# A binder for a hydrogenase maturation protease, one replacement at a time

The target is a hydrogenase maturation protease from Pirellulaceae, and the sequence shown may be only one domain of it. Enzymes of this family trim a hydrogenase subunit as the enzyme matures. The binder is a minibinder, a single small protein of 67 residues.

Target sequence: MNNPTPHTCLIGLGSPHGDDQFGWAVVDRLATMELSHVTLTKSEHPVDILGVLDANERVIVVDAAEGLPPDEPIRKLQIANEIDIRFFHETPHRGTHDMGLESVFRLARSLKKPTDHVTLWVGNGEQFEPFSLMSATTQSNSVRCAELIASEVSDA

Starting binder: MKYRALAKFNDENTDPAADFLLAFYKELRKKNISFDILFGDDSFEFEFDAPSFEYEYDGLDFELEEL

The two are predicted to dock like this:
Amino acid sequence: MNNPTPHTCLIGLGSPHGDDQFGWAVVDRLATMELSHVTLTKSEHPVDILGVLDANERVIVVDAAEGLPPDEPIRKLQIANEIDIRFFHETPHRGTHDMGLESVFRLARSLKKPTDHVTLWVGNGEQFEPFSLMSATTQSNSVRCAELIASEVSDA
Amino acid sequence: MKYRALAKFNDENTDPAADFLLAFYKELRKKNISFDILFGDDSFEFEFDAPSFEYEYDGLDFELEEL
């Protein structure tokens, strides 16, 4: 019986609408870094998280948010941390997702799926016009976010 | 037509409930159906509009109702 190498799954959530592309842009940037121990996925659907919780040693979710302070436009949250959970619930999230990210994590816990290995990274979005480009600020934040994530997953 | 799909689960069938949720979600996405989802402590439901919709599932306490 083989013990598979531990693996990280990263899901970038987003839509094609302005700064809601943040998670997708983070995935695109990470893909250029040849991180062979990381599976990268883009999705519009937070429910896809449920399918990866059991099989991965680390799950990273990246999404856009509104209302982050100007001096902290990128924030890392641990879903198992009660203080971070409260911040997550109180910070607006935006997008065209049919099922909210908060709701997916509540459901995962009700279904007894593990969530203590999930890290959420959020980046501030300023505008969400249909099919528009990301703002320059959010684009820069996506590069910075990708660098932070790459550093964390490479330190193993 | 407006539909309501309600699934109830308990501590004994959380894996089948998760499988149902993912399968049902994918079915709605495949048909390009927008929906709302609501959660209780031991249940979840989808509300959506479709011209018609049929779905059968035996492994869970599941109801599909046209409203």

Every structure and every change in binding described here was computed; none has been checked by measurement.

The site on the target combines helix and loop surfaces. Its greasy part includes the target's V47, L50, L107 and L111, with M99 on a nearby loop. Around these lie charged and polar residues: the lysines K112 and K113, the acids D48, D54 and D98, and the histidine H45.

The starting binder met this surface mainly with its first helix. There, binder L21 and L22 touched the target's L50, L21 also reached L107, and Y25 and R29 sat by H45. Just before the helix, binder F9 covered S110 and L111, while D11 paired with K112. At the helix's start, T14 touched L111 and K112, and D15 paired with K113. From the strands, binder I37, F39 and F44 added greasy contacts with M99 and L107.

Each trial below altered the best design so far, called the template. A replacement was kept only if the predicted result beat the template.

## Trial 1: F9→T

F9→T was predicted to weaken binding, so the template stayed as it was. Binder F9 lies in the loop before helix 1, where its ring rested on the target's S110 and L111. With threonine there, the model no longer settled on a dependable placement, and no new contacts could be read. A likely reason is that threonine, small and partly polar, offers L111 much less greasy surface than phenylalanine.

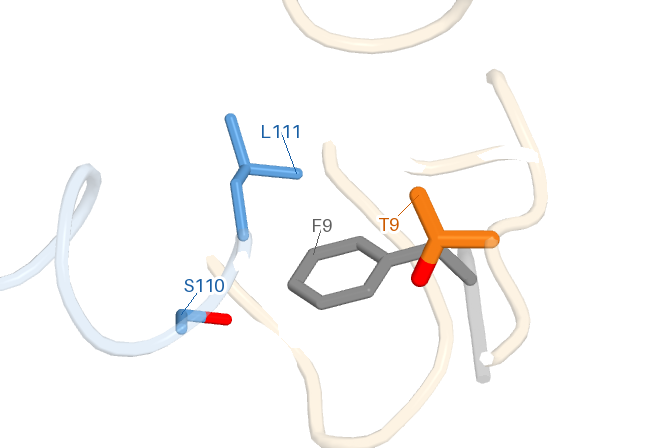
Close-up of F9→T beside target residues S110 and L111, with the old side chain in gray, the new one in orange and the target's residues in blue. Throughout, dashed lines are the polar contacts of just the one model drawn; only those that persist from model to model count as bonds in the text.

## Trial 2: L22→I

Binding of the target by this binder after L22→I was predicted to remain comparable, and the template was not changed. Binder L22, on helix 1, had touched the target's L50; isoleucine touched V47 instead. Nearby, binder K26 gained a salt bridge with D48 and a contact with H45, and Y25 reached M99, while T14 lost its contact with K112. The even result may reflect how alike the two side chains are: both are greasy and of the same size.

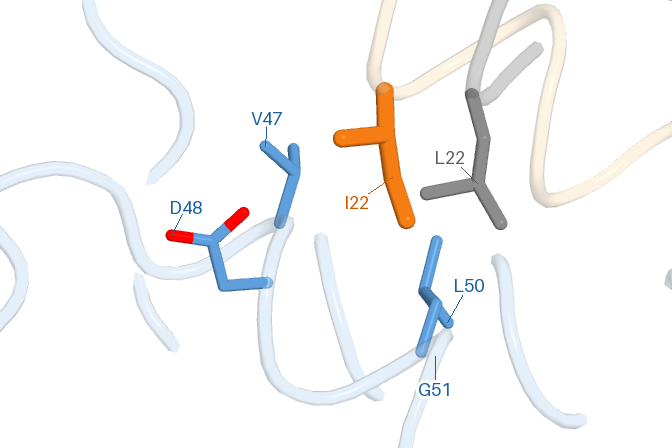
Close-up of L22→I beside target residues V47, D48, L50 and G51.

## Trial 3: T14→I

In the presence of T14→I, binding to the target appeared strongly diminished in the prediction. The template therefore kept threonine. Binder T14, at the start of helix 1, had touched the target's L111 and K112, and with isoleucine the binder could not be placed reliably at all. Isoleucine is greasy and might have been expected to suit L111, so the old contacts do not explain so large a loss.

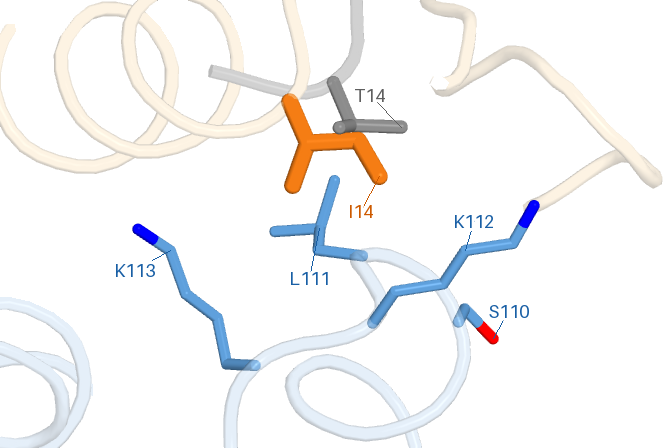
Close-up of T14→I beside target residues S110, L111, K112 and K113.

## Trial 4: F9→W

F9→W was predicted to have no real effect on binding, and the template kept phenylalanine. Tryptophan held the contacts that binder F9 had made with the target's S110 and L111, and added one with L107. Elsewhere, binder L21 touched V47 and Y25 formed a hydrogen bond to D98. The two residues probably serve equally well because both are large, greasy and aromatic; the extra contacts brought no predicted gain.

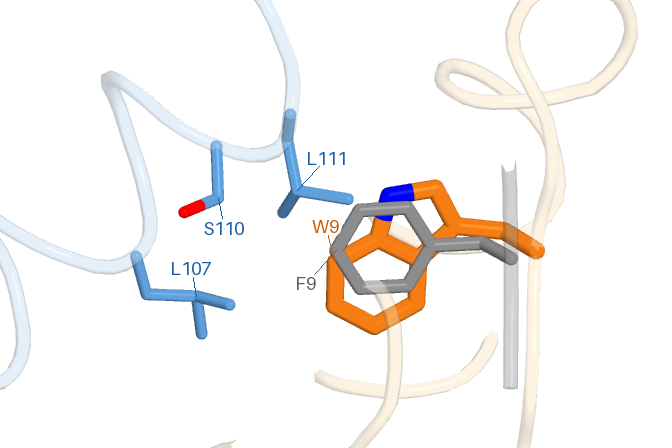
Close-up of F9→W beside target residues L107, S110 and L111.

## Trial 5: T14→D

Binding of the target by this binder after T14→D was predicted to deteriorate sharply, and the template was left alone. The contacts of binder T14 with the target's L111 and K112 were replaced by no trustworthy arrangement. This is a useful surprise, since a negative charge beside a lysine would normally be welcome. The contacts do not say why it failed here, though aspartate is a poor match for the greasy L111.

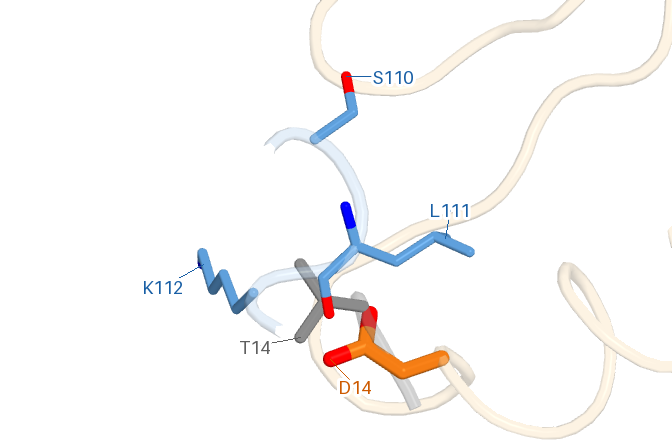
Close-up of T14→D beside target residues S110, L111 and K112.

## Trial 6: L21→R

In the presence of L21→R, binding to the target appeared strongly diminished by the model's estimate, and leucine stayed in the template. Binder L21, in the middle of helix 1, had touched the target's L50 and L107. Once arginine took its place, the predicted position of the binder became too uncertain to interpret. The likely reason is charge: arginine is long and positive, and these two leucines offer it no partner.

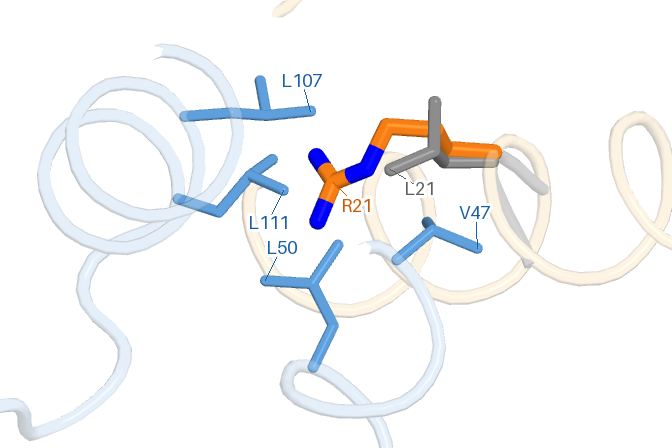
Close-up of L21→R, with the variant laid onto the earlier design's pose, beside target residues V47, L50, L107 and L111.

## Trial 7: I37→F

I37→F was predicted to improve binding, and it became part of the new template. Binder I37, on strand 2, had touched only the target's M99; phenylalanine touched both M99 and L107. Binder T14 also formed a side-chain hydrogen bond to the backbone of L111, and Y25 gained contacts with D98, including a hydrogen bond. In exchange, F9 lost S110. The larger greasy side chain probably helped by covering more of the target's greasy surface.

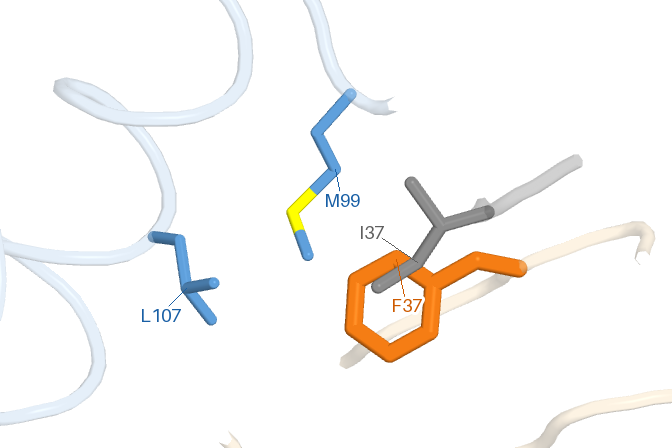
Close-up of I37→F beside target residues M99 and L107.

## Trial 8: T14→R

Binding of the target by this binder after T14→R was predicted to deteriorate, so the template was unchanged. Binder T14 now touched the target's L111 and held its backbone through a hydrogen bond. Arginine kept the touch on L111 and reached K112, but lost the hydrogen bond. Binder F9 regained S110, whereas Y25 lost its packing with D98 and F44 lost L107 and L111. Placing a positive arginine close to a positive lysine may have been part of the cost.

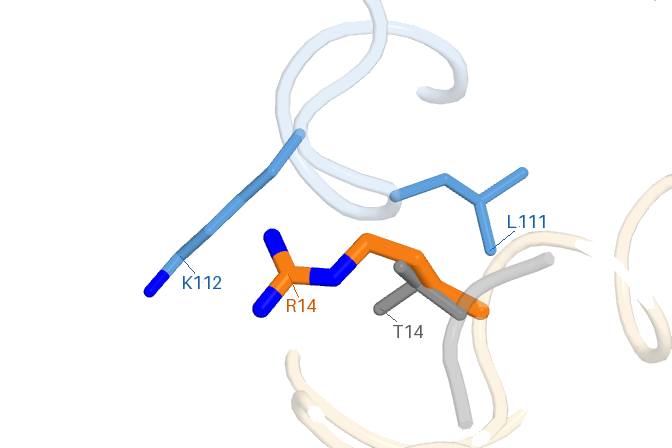
Close-up of T14→R beside target residues L111 and K112.

## Trial 9: T14→Q

In the presence of T14→Q, binding to the target appeared diminished in the prediction, and threonine remained in the template. Glutamine touched the target's L111 and K112 but did not keep the hydrogen bond that binder T14 had made to the backbone of L111. Binder Y25 lost both its hydrogen bond and its packing with D98. Glutamine is uncharged, so repulsion from K112 cannot be the explanation here; the lost polar contacts may have contributed.

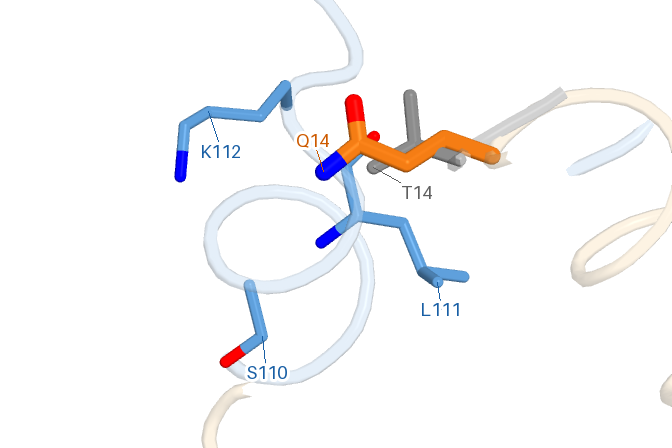
Close-up of T14→Q beside target residues S110, L111 and K112.

## Trial 10: F9→I

F9→I was predicted to weaken binding, and the template did not change. Isoleucine still touched the target's L111, the one residue binder F9 was then contacting. Elsewhere, T14 lost its hydrogen bond to the backbone of L111 and L22 lost V47, while binder D15 no longer sat close to the like-charged D54. Isoleucine is greasy but smaller than phenylalanine and not aromatic, which may be why it served less well.

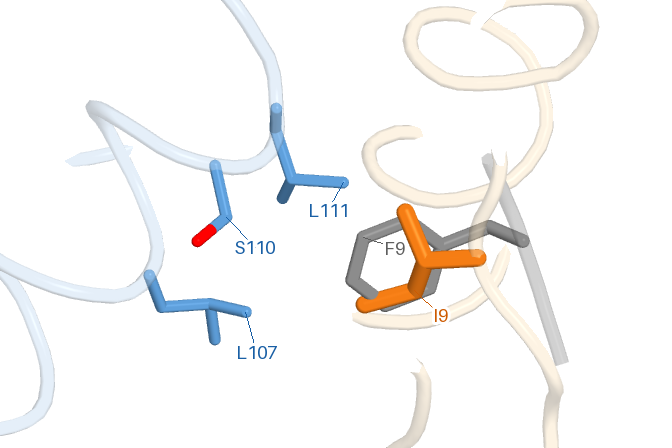
Close-up of F9→I, with the old binder laid onto the new pose, beside target residues L107, S110 and L111.

## Trial 11: L21→I

Binding of the target by this binder after L21→I was predicted to improve, and isoleucine joined the template. The contacts point the other way. Binder L21 had touched the target's V47, M99 and L107, while I21 kept only L107. T14 lost its hydrogen bond to the backbone of L111, and F44 lost L107 and L111. The side chain stayed greasy and the same size, but nothing in the contacts explains the gain.

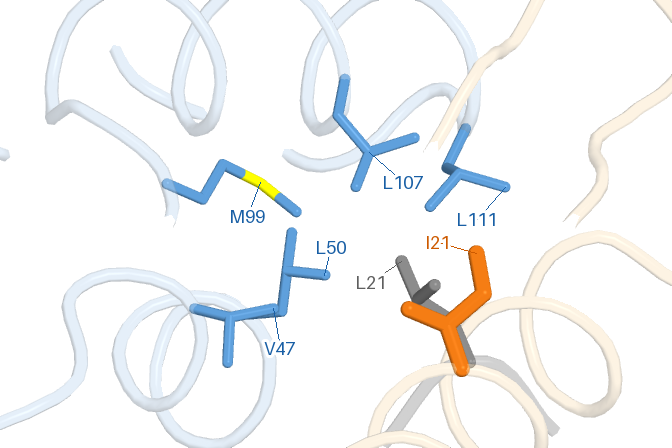
Close-up of L21→I beside target residues V47, L50, M99, L107 and L111.

## Trial 12: D11→W, I21→M, Y25→R and F39→Y

In the presence of D11→W, I21→M, Y25→R and F39→Y together, binding to the target appeared strongly diminished in the prediction. None of the four was kept. In the template, binder D11 paired with the target's K112, I21 touched L107, Y25 met H45, V47 and D98, and F39 covered R106, L107 and S110. With all four changed, no reliable placement emerged. Losing the negative charge opposite K112 may have hurt, but the trial cannot separate one replacement from another.

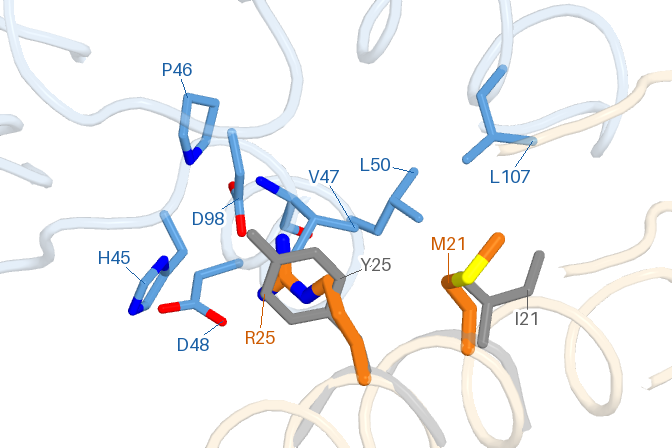
Close-up of Y25→R and I21→M, with the variant laid onto the earlier design's pose, beside target residues H45, P46, V47, D48, L50, D98 and L107.

## Trial 13: D15→P

D15→P was predicted to weaken binding greatly, and the template kept aspartate. Binder D15, near the start of helix 1, formed a salt bridge with the target's K113, although it also sat close to the like-charged D54. Proline made no lasting contact with the target. A new contact between binder F35 and D98 did not make up for it. The simplest inference is that uncharged proline cannot replace the salt bridge.

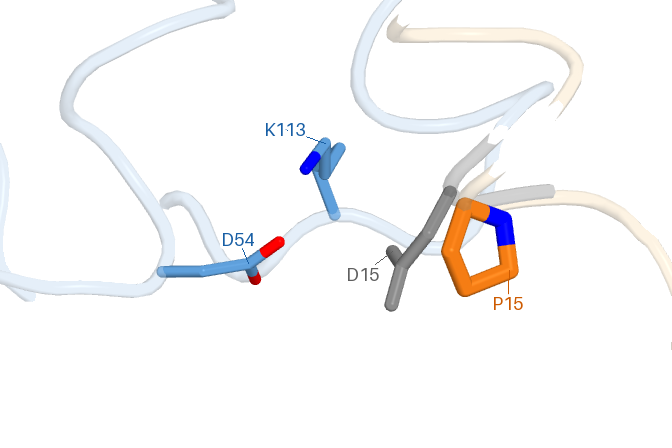
Close-up of D15→P beside target residues D54 and K113.

## Trial 14: R29→Q

Binding of the target by this binder after R29→Q was predicted to remain comparable, so the template was not updated. Binder R29, further along helix 1, had both touched the target's H45 and formed a hydrogen bond to it. Glutamine kept the touch and lost the hydrogen bond. That bond probably contributed little to the predicted binding, and arginine's positive charge had no acidic partner on the target to lose.

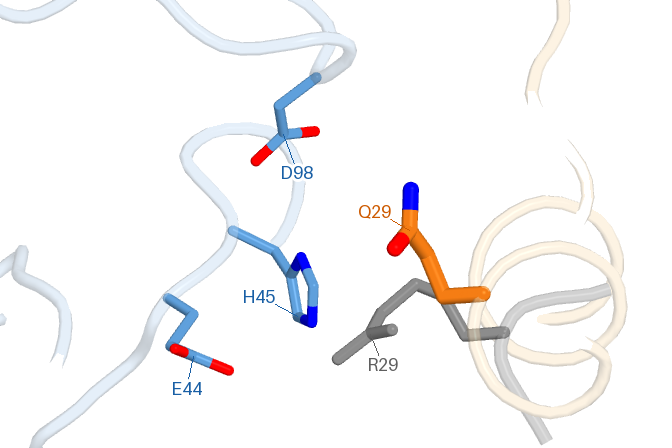
Close-up of R29→Q beside target residues E44, H45 and D98.

## Trial 15: F39→M

In the presence of F39→M, binding to the target appeared diminished by the model's estimate, and phenylalanine stayed. Methionine touched the same target residues as binder F39 had: R106, L107 and S110. Binder D36 even gained a hydrogen bond to the target's H97. The list of contacts therefore does not account for the loss. One possibility is that methionine, flexible and not aromatic, fills the space less well than a rigid ring.

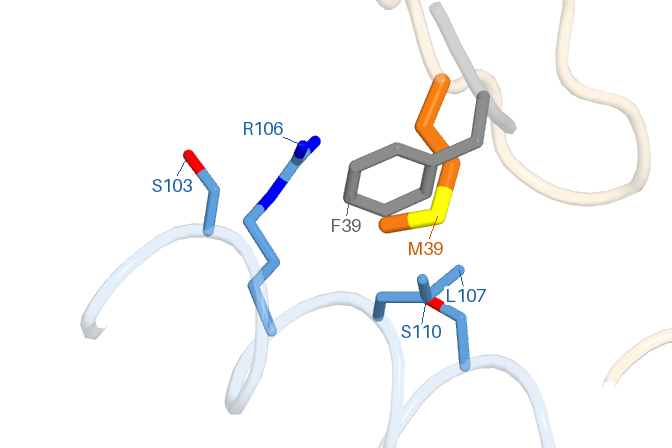
Close-up of F39→M beside target residues S103, R106, L107 and S110.

## Trial 16: F9→E

F9→E was predicted to weaken binding greatly, and the template again kept phenylalanine. Binder F9 had been touching the target's L111. With glutamate, the binder's position could no longer be predicted with any assurance. The probable reason is that glutamate puts a negative charge where a greasy ring had met a greasy leucine.

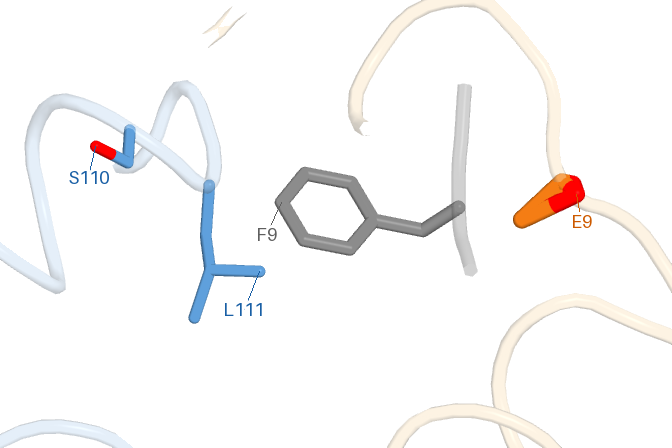
Close-up of F9→E, with the variant laid onto the earlier design's pose, beside target residues S110 and L111.

## Trial 17: K26→H

Binding of the target by this binder after K26→H was predicted to improve, and histidine entered the template. Binder K26, on helix 1, had no lasting contact with the target in this template. Histidine touched the target's H45 and formed a hydrogen bond to D48. T14 regained its hydrogen bond to the backbone of L111, while Y25 lost its hydrogen bond to D98 and R29 lost the one to H45. Histidine probably suits this spot because it is both aromatic and polar, matching one neighbor of each kind.

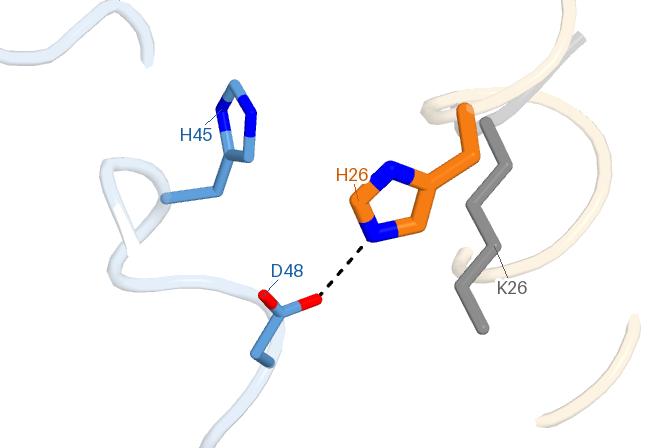
Close-up of K26→H beside target residues H45 and D48.

## Trial 18: L6→F, T14→R, L22→I and K31→R

In the presence of L6→F, T14→R, L22→I and K31→R together, binding to the target appeared enhanced in the prediction, and all four entered the template. Binder residues 6 and 31 had no lasting contact with the target before or after. R14 touched the target's L111 and K112, close to the lysine's like charge, and the hydrogen bond of T14 was gone. I22 kept L50 but lost V47, and R29 lost H45. These contacts do not explain the gain, and no single replacement can be credited. On earlier templates, T14→R alone was predicted to be worse and L22→I alone about even.

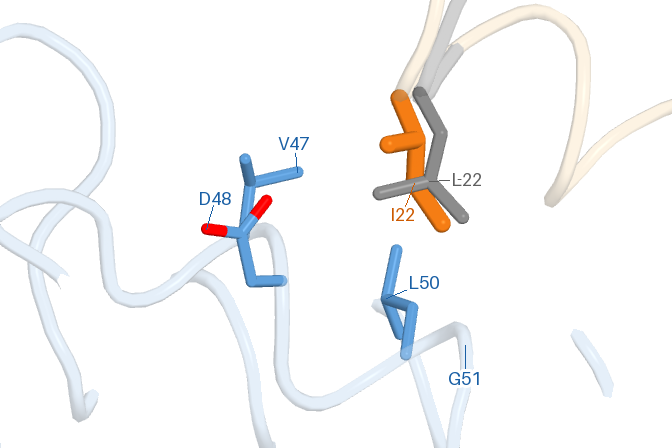
Close-up of L22→I beside target residues V47, D48, L50 and G51.

## Trial 19: G40→N

G40→N was predicted to have no real effect on binding, so glycine stayed in the template. Binder G40, in the loop after strand 2, only grazed the target's S110, and asparagine did no more. The neighboring binder residue D41 gained a hydrogen bond to S110. A side chain with so little contact probably has little to offer, whatever its polarity.

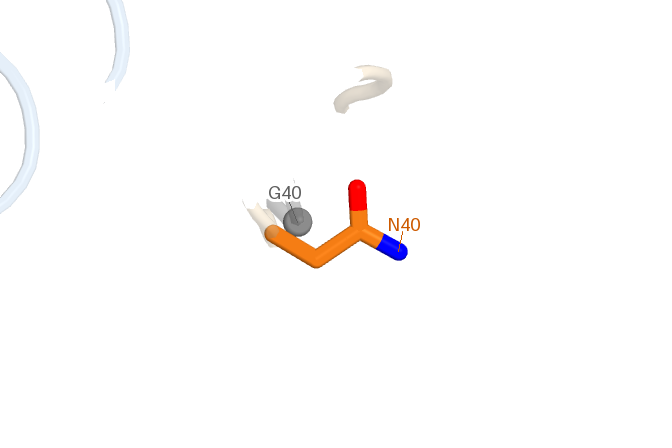
Close-up of G40→N, where no target residue is close enough to be drawn.

## The best design

The best design overall was the one formed in trial 18. It carries L6→F, T14→R, L21→I, L22→I, K26→H, K31→R and I37→F, and its binding was predicted to be far better than that of the starting binder.

Final binder: MKYRAFAKFNDENRDPAADFIIAFYHELRKRNISFDFLFGDDSFEFEFDAPSFEYEYDGLDFELEEL

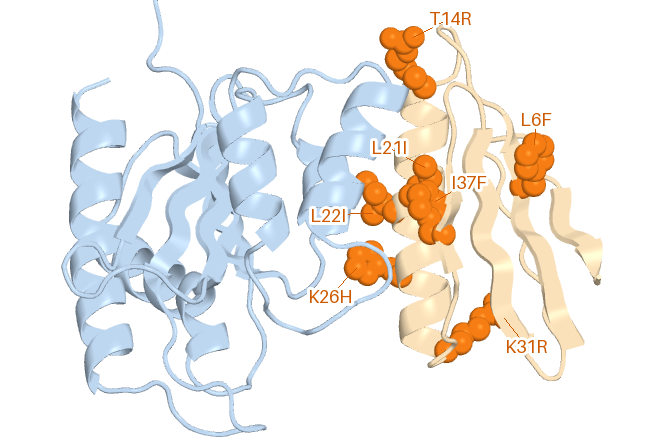
The whole final complex, with the target in pale blue, the binder in pale orange and the side chains that differ from the start shown as orange spheres.

## What this target wants from a binder

The predictions favor a greasy center with well-placed charges at its edge. Position 9 of the binder wants a large aromatic side chain over the target's S110 and L111: phenylalanine and tryptophan came out even, threonine and isoleucine were worse, and glutamate was far worse. Position 37 favored phenylalanine over isoleucine, facing M99 and L107. Position 39 favored phenylalanine over methionine; tyrosine was tried there only as part of a failed set.

On helix 1, position 21 wants a greasy side chain near L107. Isoleucine was favored over leucine and arginine was strongly disfavored, while methionine appeared only in that same failed set. Position 22, near V47 and L50, accepted leucine or isoleucine about equally when tested alone. Position 26 favored histidine over lysine, next to H45 and D48. Tyrosine at position 25 kept touching H45 in the final model, but its one replacement, by arginine, was never tested alone.

For charge, the predictions favor keeping aspartate at position 15, opposite K113. Aspartate at position 11 pairs with K112 in the final model, though its value was never isolated. Position 14 calls for caution. Isoleucine and aspartate were far worse than threonine there, glutamine and arginine were worse, and yet arginine was part of a set that improved the prediction. It may depend on its surroundings.

What to avoid is clearest in the greasy center: a charged side chain at position 9 or 21. Positions 29 and 40 tolerated the changes tried, so they appear to offer less to gain. Finally, the number of contacts was an unreliable guide, since L21→I lost several and was still predicted to bind better.